Scientist: The target is thioredoxin from Robertkochia: MNSVEGILFSGKNCGICTALKPKLSEVMNTYPGIDYRVVIAEEDPALAASHTVFNVPVLLILAEGREFRRYHGAFSLNEVKNDIDRLLSLMGD

The starting nanobody, numbered sequentially, is: QVQLVESGGGLVQPGGSLRLSCVASGFTSSFASGNWFRQAPGKEREFVAGVNLVDGKTYYADSVKGRFTVSRDDAKNTVYLQMNSLKPEDTGVYYCKRNYRDGDPPLWGQGTQVTVSS

This is the structural model for those sequences.
């Protein structure tokens, strides 16, 4: 497992983001070696634009700097876990 | 105040073994993962191995897979790194890191030096 990042793009006036953040942190923090961070899109619009993020929330999972998965709106945390587990299995072989 | 203390580093010949320990002291909070990172001179810090403390699944960087084993002893609040078949390329400062379950900033140790040299 070499380079996996998670980026949650959030916003200041985003009720879904507020409900999602603590739940997603609990999931993401169990994964060793994943660099997970939250970005407030209004505070770094260049970064959001560089990843084609125009609405929030958006979770990106990057593998070696390349987009592996993208989730938007009210997405399933179980789906996120399953996708990450699959990614790490493929990279760890 | 919570601290992570690494130990078990040292000087070892190529092909040798070391066991690193990472003890968390002064705290009863739930950790989500136990991680080992290393940094060689002139290089960026890199992930080595880790364990998901909720489900027990372990993860390894490709460079150490099959040679290193991460394990835990929850009663001692300790995460271990068994390093076998050591190579000069494994030389560096080894840091332990623990993520909290509740999203608090991760906790880092101060590091322990591992030197693999003839």
């Amino acid at each position: 497992m070499n380079s996996v990042e998670g980026i949650l793009f959030s916003g200041k006036n985003c009720g879904i983001c507020t409900a999602l953040k603590p739940k997603l942190s609990e999931v993401m923090n169990t994964y060793p070696g994943i660099d997970y961070r939250v970005v407030i899109a209004e505070e770094d619009p260049a970064l959001a634009a560089s990843h084609t993020v125009f609405n929030v929330p958006v979770l990106l999972i990057l593998a070696e700097g390349r987009e592996f998965r993208r989730y938007h709106g009210a997405f399933s945390l179980n789906e996120v876990k399953n996708d990450i587990d699959r990614l790490l299995s493929l990279m760890g072989d | 105040q919570v601290q992570l203390v690494e130990s078990g580093g040292g000087l070892v010949q190529p092909g040798g073994s070391l066991r690193l320990s990472c003890v968390a002291s002064g705290f009863t909070s739930s950790f989500a993962s136990g991680n080992w990172f290393r940094q060689a001179p002139g290089k960026e810090r890199e992930f080595v191995a880790g364990v998901n403390l909720v489900d027990g699944k372990t993860y390894y960087a490709d460079s150490v897979k099959g040679r290193f084993t991460v394990s835990r002893d929850d009663a001692k609040n300790t995460v271990y790194l068994q390093m076998n078949s050591l190579k000069p390329e494994d030389t560096g400062v080894y840091y332990c890191k623990r993520n909290y379950r509740d999203g608090d900033p991760p906790l880092w140790g101060q590091g322990t030096q591992v030197t693999v040299s003839s």

Every structure here is modelled, so each effect on binding is a prediction, not a measurement.

What does p.Arg101Trp do in the nanobody's CDR3?

Colleague: It is predicted to impair binding. Arg101 only grazes the target's Glu26, yet tryptophan leaves no reliable binding pose. A rigid, bulky ring may fit poorly there.

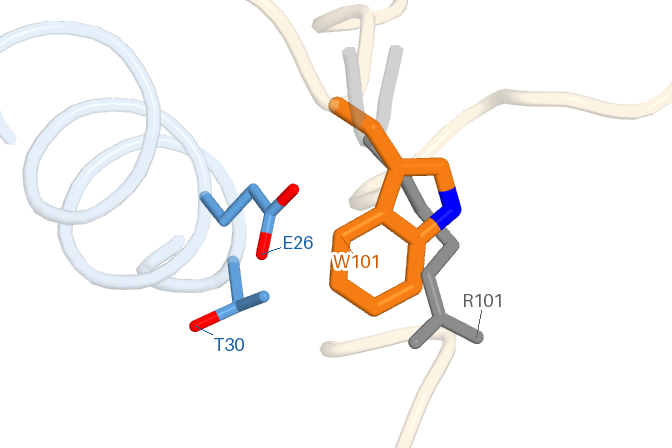
The p.Arg101Trp site with target Glu26 and Thr30; in close-ups, old side chains are gray, new ones orange and target residues blue. The close-ups each come from a single predicted structure, whose polar contacts are dashed; a bond that most other predictions lack is treated as absent in the text.

Scientist: And p.Gly50Asn/p.Asn99Pro?

Colleague: That mutant is expected to be a much weaker binder. Gly50 in CDR2 skims target Pro32, while Asn99 in CDR3 rests on target Asn29 and hydrogen-bonds to its backbone. Proline cannot donate that bond, but either mutation could explain why no dependable complex emerges.

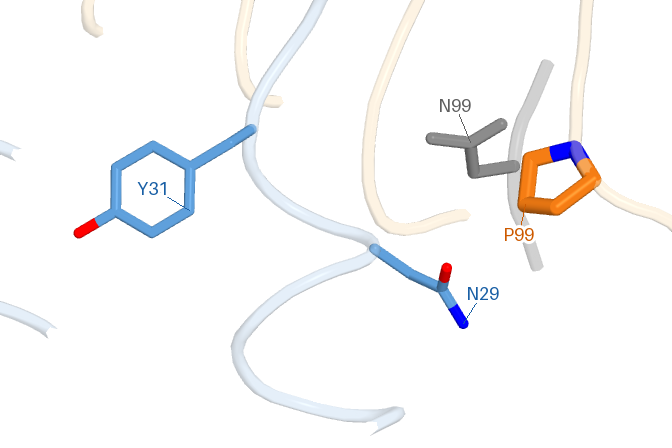
The p.Asn99Pro change overlaid on the baseline pose, with target Asn29 and Tyr31.

Scientist: How about p.Ser33Arg/p.Tyr59Asn?

Colleague: The pair is predicted to be very damaging. Ser33 in CDR1 hydrogen-bonds to the target's Asn29 backbone and lies against Thr30 and Pro32. Tyr59 in CDR2 covers target Met1, Pro32 and Leu88. The pose becomes uncertain, perhaps from crowding by arginine or loss of the ring.

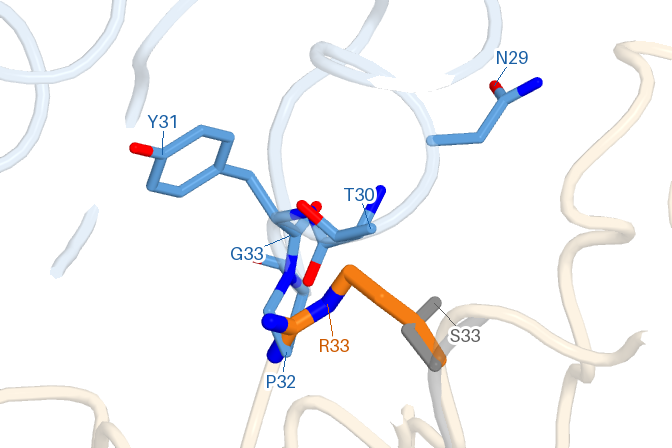
The p.Ser33Arg change overlaid on the baseline pose, with target Asn29 through Gly33.

Scientist: What happens with p.Arg101Gly?

Colleague: It is predicted to be harmless, with no real gain, so the starting design remains the baseline. Glycine replaces arginine's glancing contact with a backbone-to-backbone hydrogen bond to target Glu26. In this background, the side chain seems dispensable.

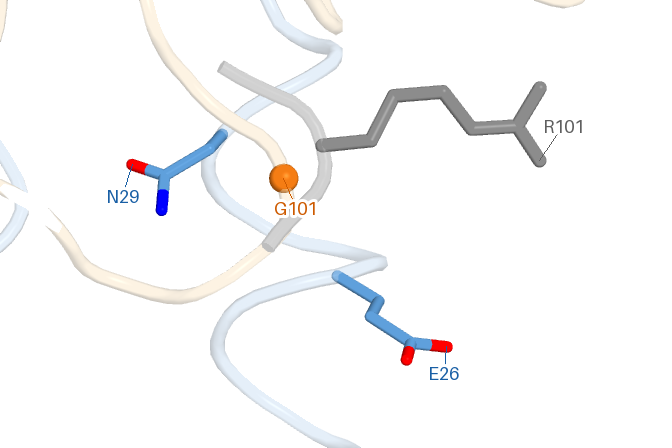
The p.Arg101Gly site with target Glu26 and Asn29.

Scientist: And p.Gly50Ser/p.Gly103Ser?

Colleague: Together they are predicted to be very harmful. Gly50 brushes target Pro32, and Gly103 in CDR3 brushes target Ser25 and Asn29. With serines, the binder has no convincing placement. Such faint contacts don't explain it, though one glycine may supply needed room or flexibility.

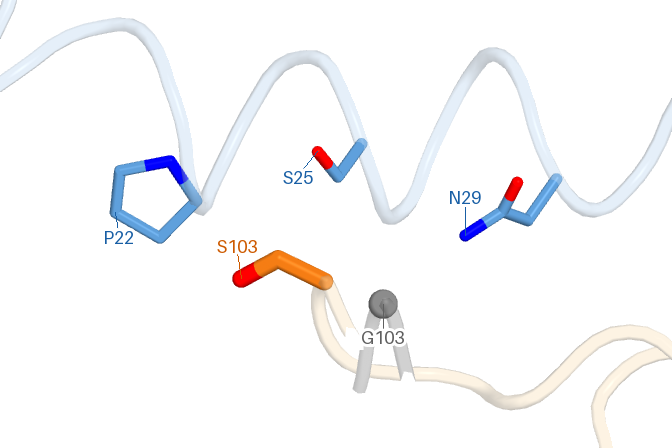
The p.Gly103Ser site with target Pro22, Ser25 and Asn29.

Scientist: What about p.Ala32Thr/p.Lys57His?

Colleague: This is predicted to impair binding severely. Ala32 in CDR1 sits against target Asn29 and Thr30, and Lys57 in CDR2 just reaches target Asp85. No trustworthy pose remains. Branched threonine may crowd the helix, or losing lysine's charge may matter.

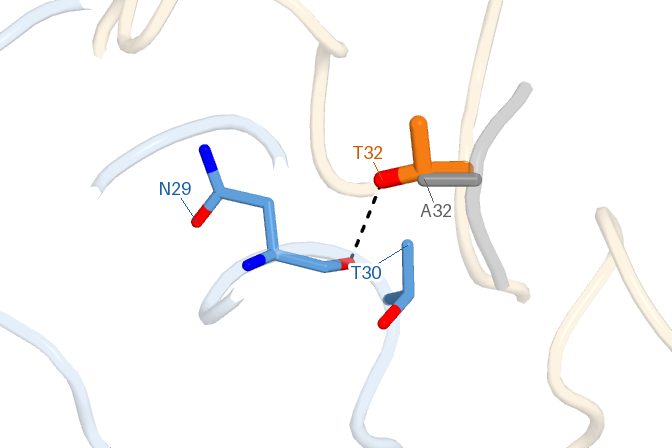
The p.Ala32Thr site with target Asn29 and Thr30.

Scientist: How does p.Asn35Met/p.Val54Leu fare?

Colleague: It is predicted to be helpful, and becomes the baseline. In CDR1, Met35 keeps asparagine's contact with target Pro32 but loses its hydrogen bond to the Gly33 backbone. In CDR2, Leu54 leans on target Thr30, as valine did. The binder's Arg101 also gains a salt bridge with target Glu26. The interface may settle better, but neither mutation can take sole credit.

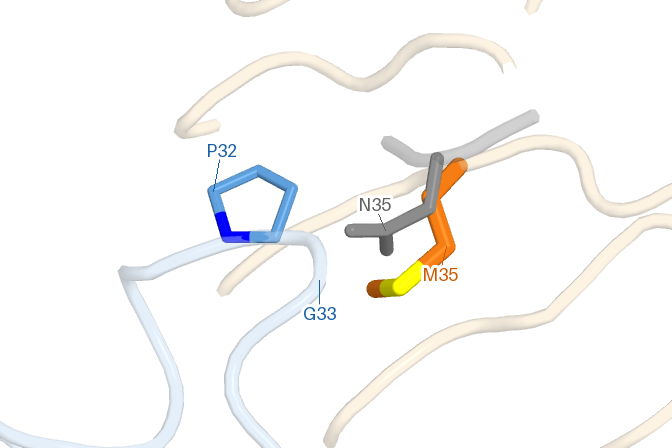
The p.Asn35Met site with target Pro32 and Gly33.

Scientist: What does p.Tyr59His do?

Colleague: Expect a weaker binder. Histidine keeps tyrosine's contacts with target Met1 and Pro32, reaches Leu88 and hydrogen-bonds to Asp93, while the binder's Lys57 forms a salt bridge with target Asp85. These gains don't explain the setback. Possibly the larger, less polar tyrosine suits this nonpolar patch better.

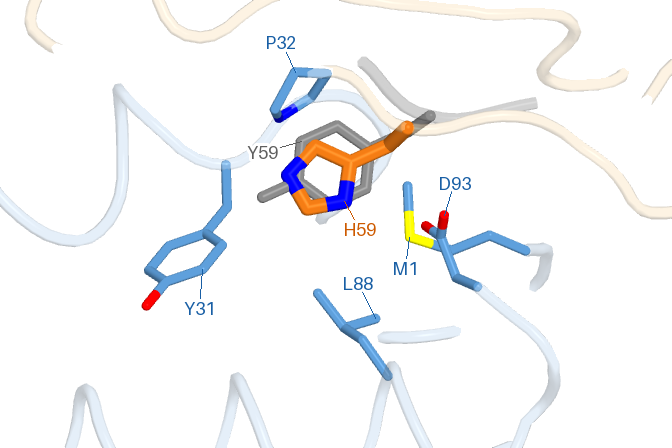
The p.Tyr59His site with target Met1, Tyr31, Pro32, Leu88 and Asp93.

Scientist: And p.Met35Asn/p.Arg101Gly?

Colleague: That combination is predicted to be highly damaging. It replaces the methionine on target Pro32 and removes the salt bridge to target Glu26, leaving no reliable pose. Only Leu54 separates this from the tolerated p.Arg101Gly mutant, so these positions appear to depend on one another.

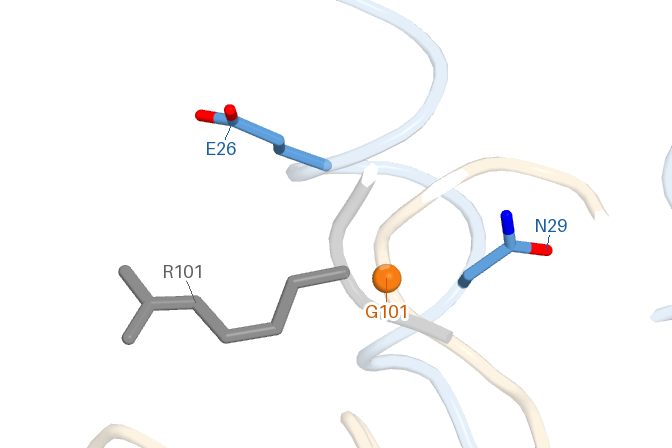
The p.Arg101Gly site with target Glu26 and Asn29.

Scientist: What about p.Gly50Leu/p.Arg101Lys?

Colleague: A far weaker binder is expected, and its placement is uncertain. Lysine keeps the charge but may not reproduce arginine's pairing with target Glu26. Alternatively, leucine may not fit where Gly50 skims target Pro32.

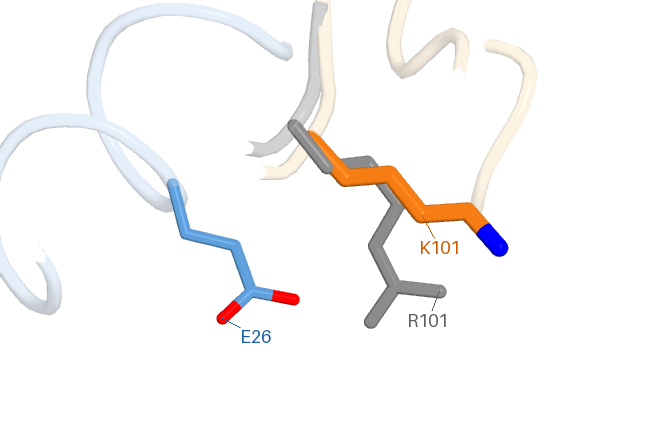
The p.Arg101Lys change overlaid on the baseline pose, with target Glu26.

Scientist: How does p.Gly103Asn do?

Colleague: It is predicted to be tolerated, leaving binding about level, and is not carried forward. Where glycine grazed target Ser25 and Asn29, asparagine hydrogen-bonds to Ser25, and the binder's Asp102 gains a backbone hydrogen bond to Asn29. Exposed bonds like these may barely repay the cost of displacing water.

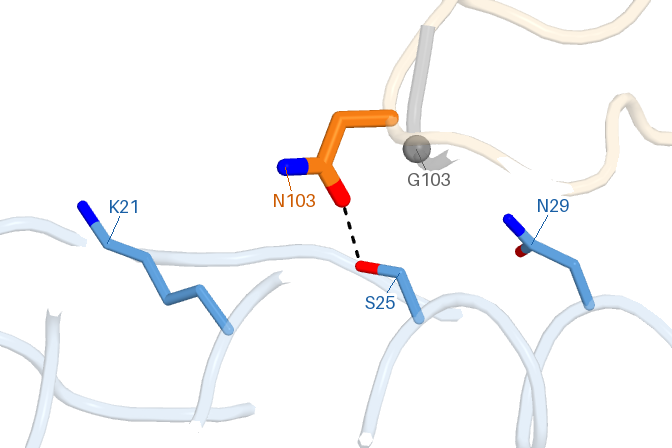
The p.Gly103Asn site with target Lys21, Ser25 and Asn29.

Scientist: And p.Asn52Arg/p.Tyr100Phe?

Colleague: The prediction is that they are harmful. Asn52 in CDR2 rests on target Thr30. Arginine adds a hydrogen bond there, contacts with Tyr31 and Pro32, and a salt bridge to Asp85. In CDR3, Phe100 retains tyrosine's backbone bond to target Asn29. However, the binder's Arg101 loses its salt bridge to target Glu26, which may outweigh the gains.

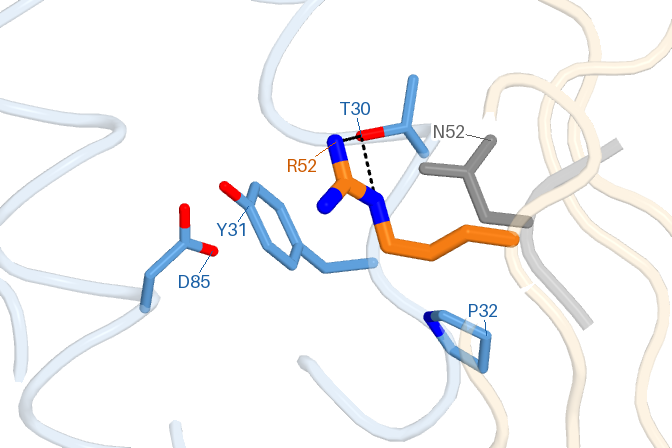
The p.Asn52Arg site with target Thr30, Tyr31, Pro32 and Asp85.

Scientist: What happens with p.Asp102Thr/p.Gly103Asn?

Colleague: This mutant is predicted to improve binding and becomes the baseline. In CDR3, Asp102 had no lasting target contact, whereas Thr102 hydrogen-bonds through its backbone to target Asn29. Asn103 both hydrogen-bonds to and nestles against target Ser25. Since p.Gly103Asn alone was neutral, threonine seems to make the difference, at least beside Asn103. Removing a negative charge near target Glu26 might help.

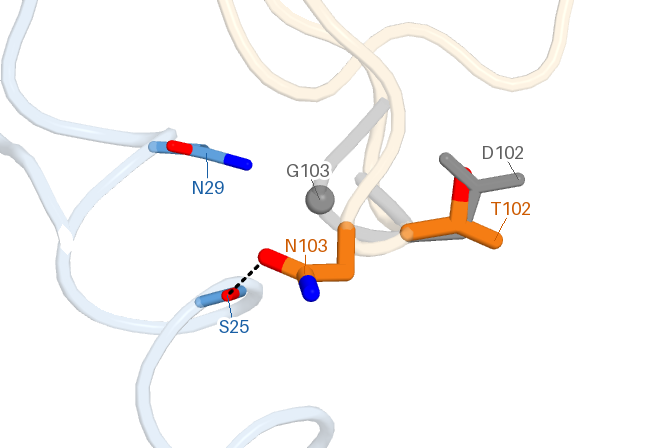
The p.Asp102Thr/p.Gly103Asn sites with target Ser25 and Asn29.

Scientist: How about p.Ser33Asp/p.Arg101Tyr?

Colleague: Those are predicted to impair binding greatly. Aspartate puts a charge where Ser33 donates a hydrogen bond to the target's Asn29 backbone, and tyrosine cannot replace arginine's salt bridge with target Glu26. Either could account for the lack of a credible pose.

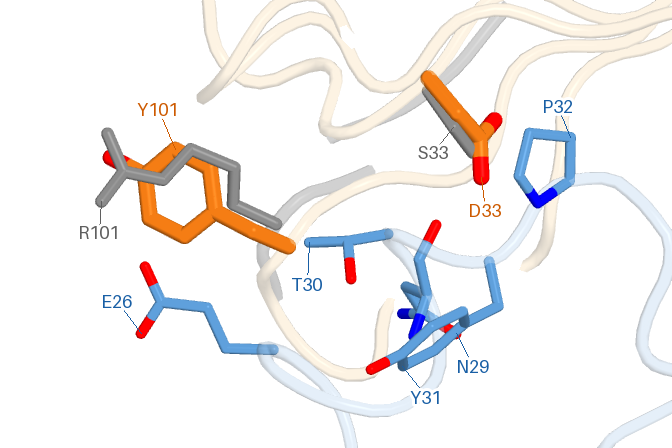
The p.Ser33Asp/p.Arg101Tyr changes overlaid on the baseline pose, with target Glu26 and Asn29 through Pro32.

Scientist: And p.Ser33Gly?

Colleague: Even alone, it is predicted to be very damaging. Glycine removes the side chain that fits against target Thr30 and Pro32 and apparently anchors the Asn29 backbone, and no dependable pose survives. That suggests the site needs serine's small hydroxyl-bearing side chain.

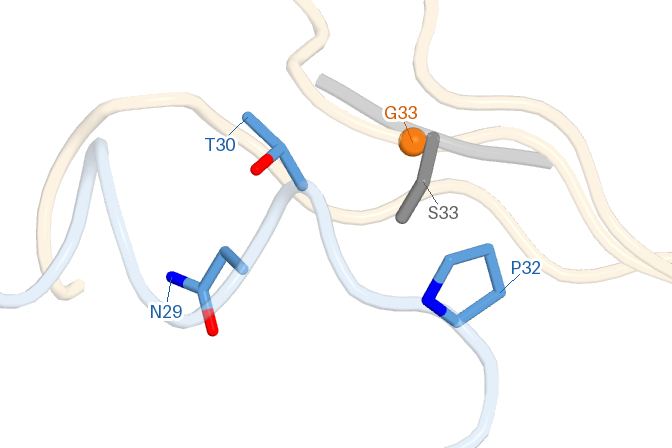
The p.Ser33Gly site with target Asn29, Thr30 and Pro32.

Scientist: What does p.Val51Ile/p.Asn52Leu do?

Colleague: It is expected to give a much weaker binder. In CDR2, Val51 hardly reaches target Pro32, while Asn52 lies against target Thr30. The mutant has no clear placement. Leucine may be too nonpolar there, though isoleucine could also disturb the loop.

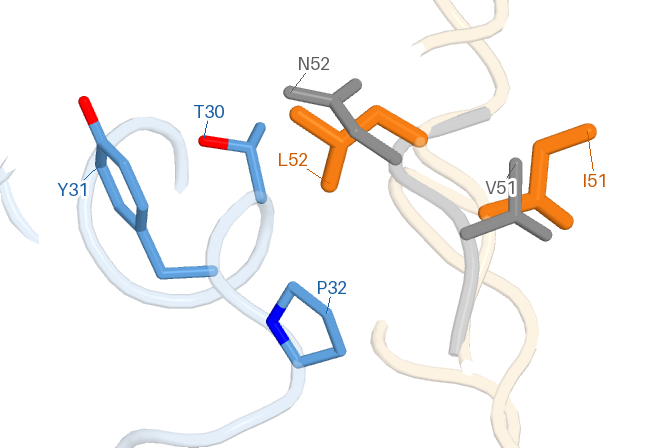
The p.Val51Ile/p.Asn52Leu sites with target Thr30, Tyr31 and Pro32.

Scientist: What about p.Met35Gly?

Colleague: It is predicted to be highly advantageous, and becomes the baseline. Methionine pressed on target Pro32, whereas glycine only brushes it, and the binder's Tyr59 gains a contact with target Tyr31. Removing the side chain may let this target loop seat more comfortably.

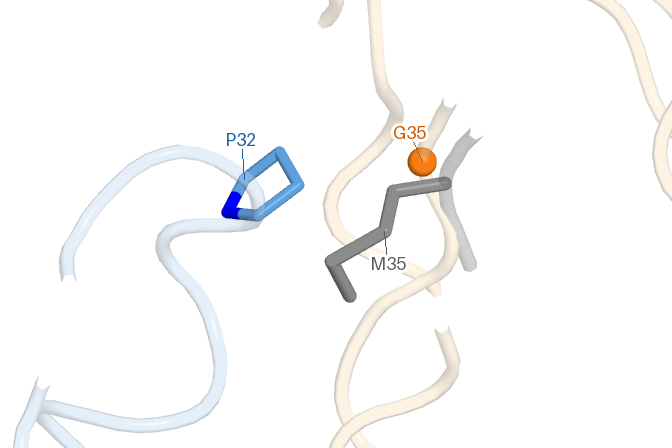
The p.Met35Gly site with target Pro32.

Scientist: And p.Gly34Pro/p.Thr102Ile?

Colleague: That pair is predicted to be severely harmful. Gly34 in CDR1 skims target Pro32, and Thr102 makes a backbone bond to target Asn29. The pose turns unreliable. Proline may distort CDR1, or isoleucine may suit the polar surroundings poorly.

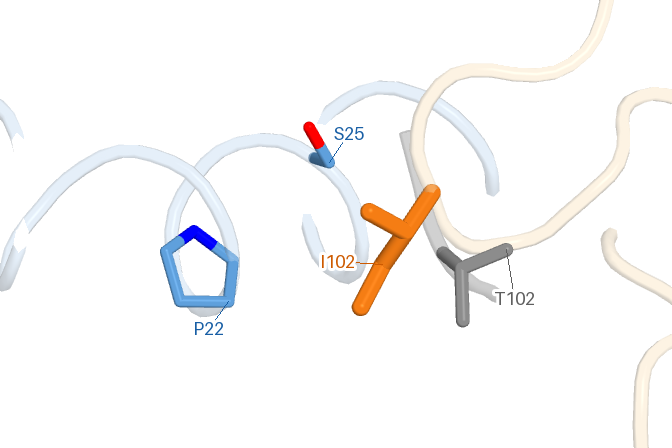
The p.Thr102Ile site with target Pro22 and Ser25.

Scientist: Which design comes out best overall?

Colleague: The one carrying p.Asn35Gly/p.Val54Leu/p.Asp102Thr/p.Gly103Asn. Its interface is modelled with confidence, and it is expected to be a much stronger binder than the start.

Its sequence is: QVQLVESGGGLVQPGGSLRLSCVASGFTSSFASGGWFRQAPGKEREFVAGVNLLDGKTYYADSVKGRFTVSRDDAKNTVYLQMNSLKPEDTGVYYCKRNYRTNDPPLWGQGTQVTVSS

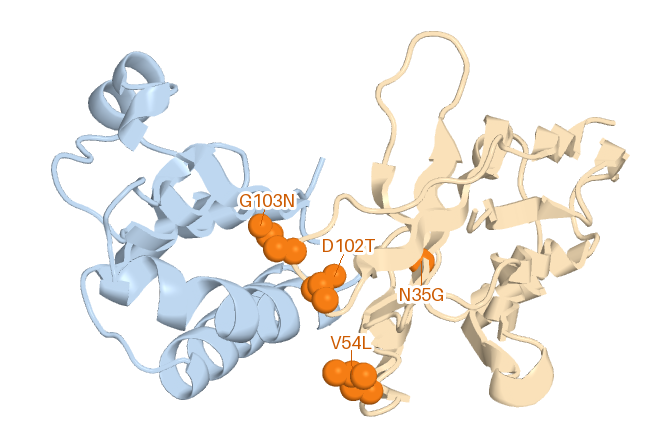
The whole final complex, with the target pale blue, the binder pale orange and side chains that differ from the start as orange spheres.

Scientist: So what does this target want from a binder?

Colleague: The predictions favor a close fit around the target's Ser25-to-Thr30 helical stretch and the following Pro32 loop. Target Asn29 is the hub, hydrogen-bonding with the binder's Ser33 and Asn99 and the backbones of Tyr100 and Thr102.

On the binder, they favor small residues near that hub and loop: Ala32, Ser33 and glycines at 34, 35 and 50, although only 33 and 35 were changed alone. Aromatic Tyr59 and Phe47 cover target Pro32, while compact, polar Asn52 and nonpolar Leu54 meet target Thr30. In CDR3, they favor positive Arg101 opposite target Glu26, and neutral, polar Thr102 with Asn103, which engages target Ser25.

They argue against crowding target Pro32, replacing the binder's Ser33, swapping Tyr59 for something smaller or putting a ring at 101. Prolines in these loops appear only in poorly faring pairs. Extra hydrogen bonds and salt bridges are not enough in themselves, and the largest predicted gain comes from removing a side chain.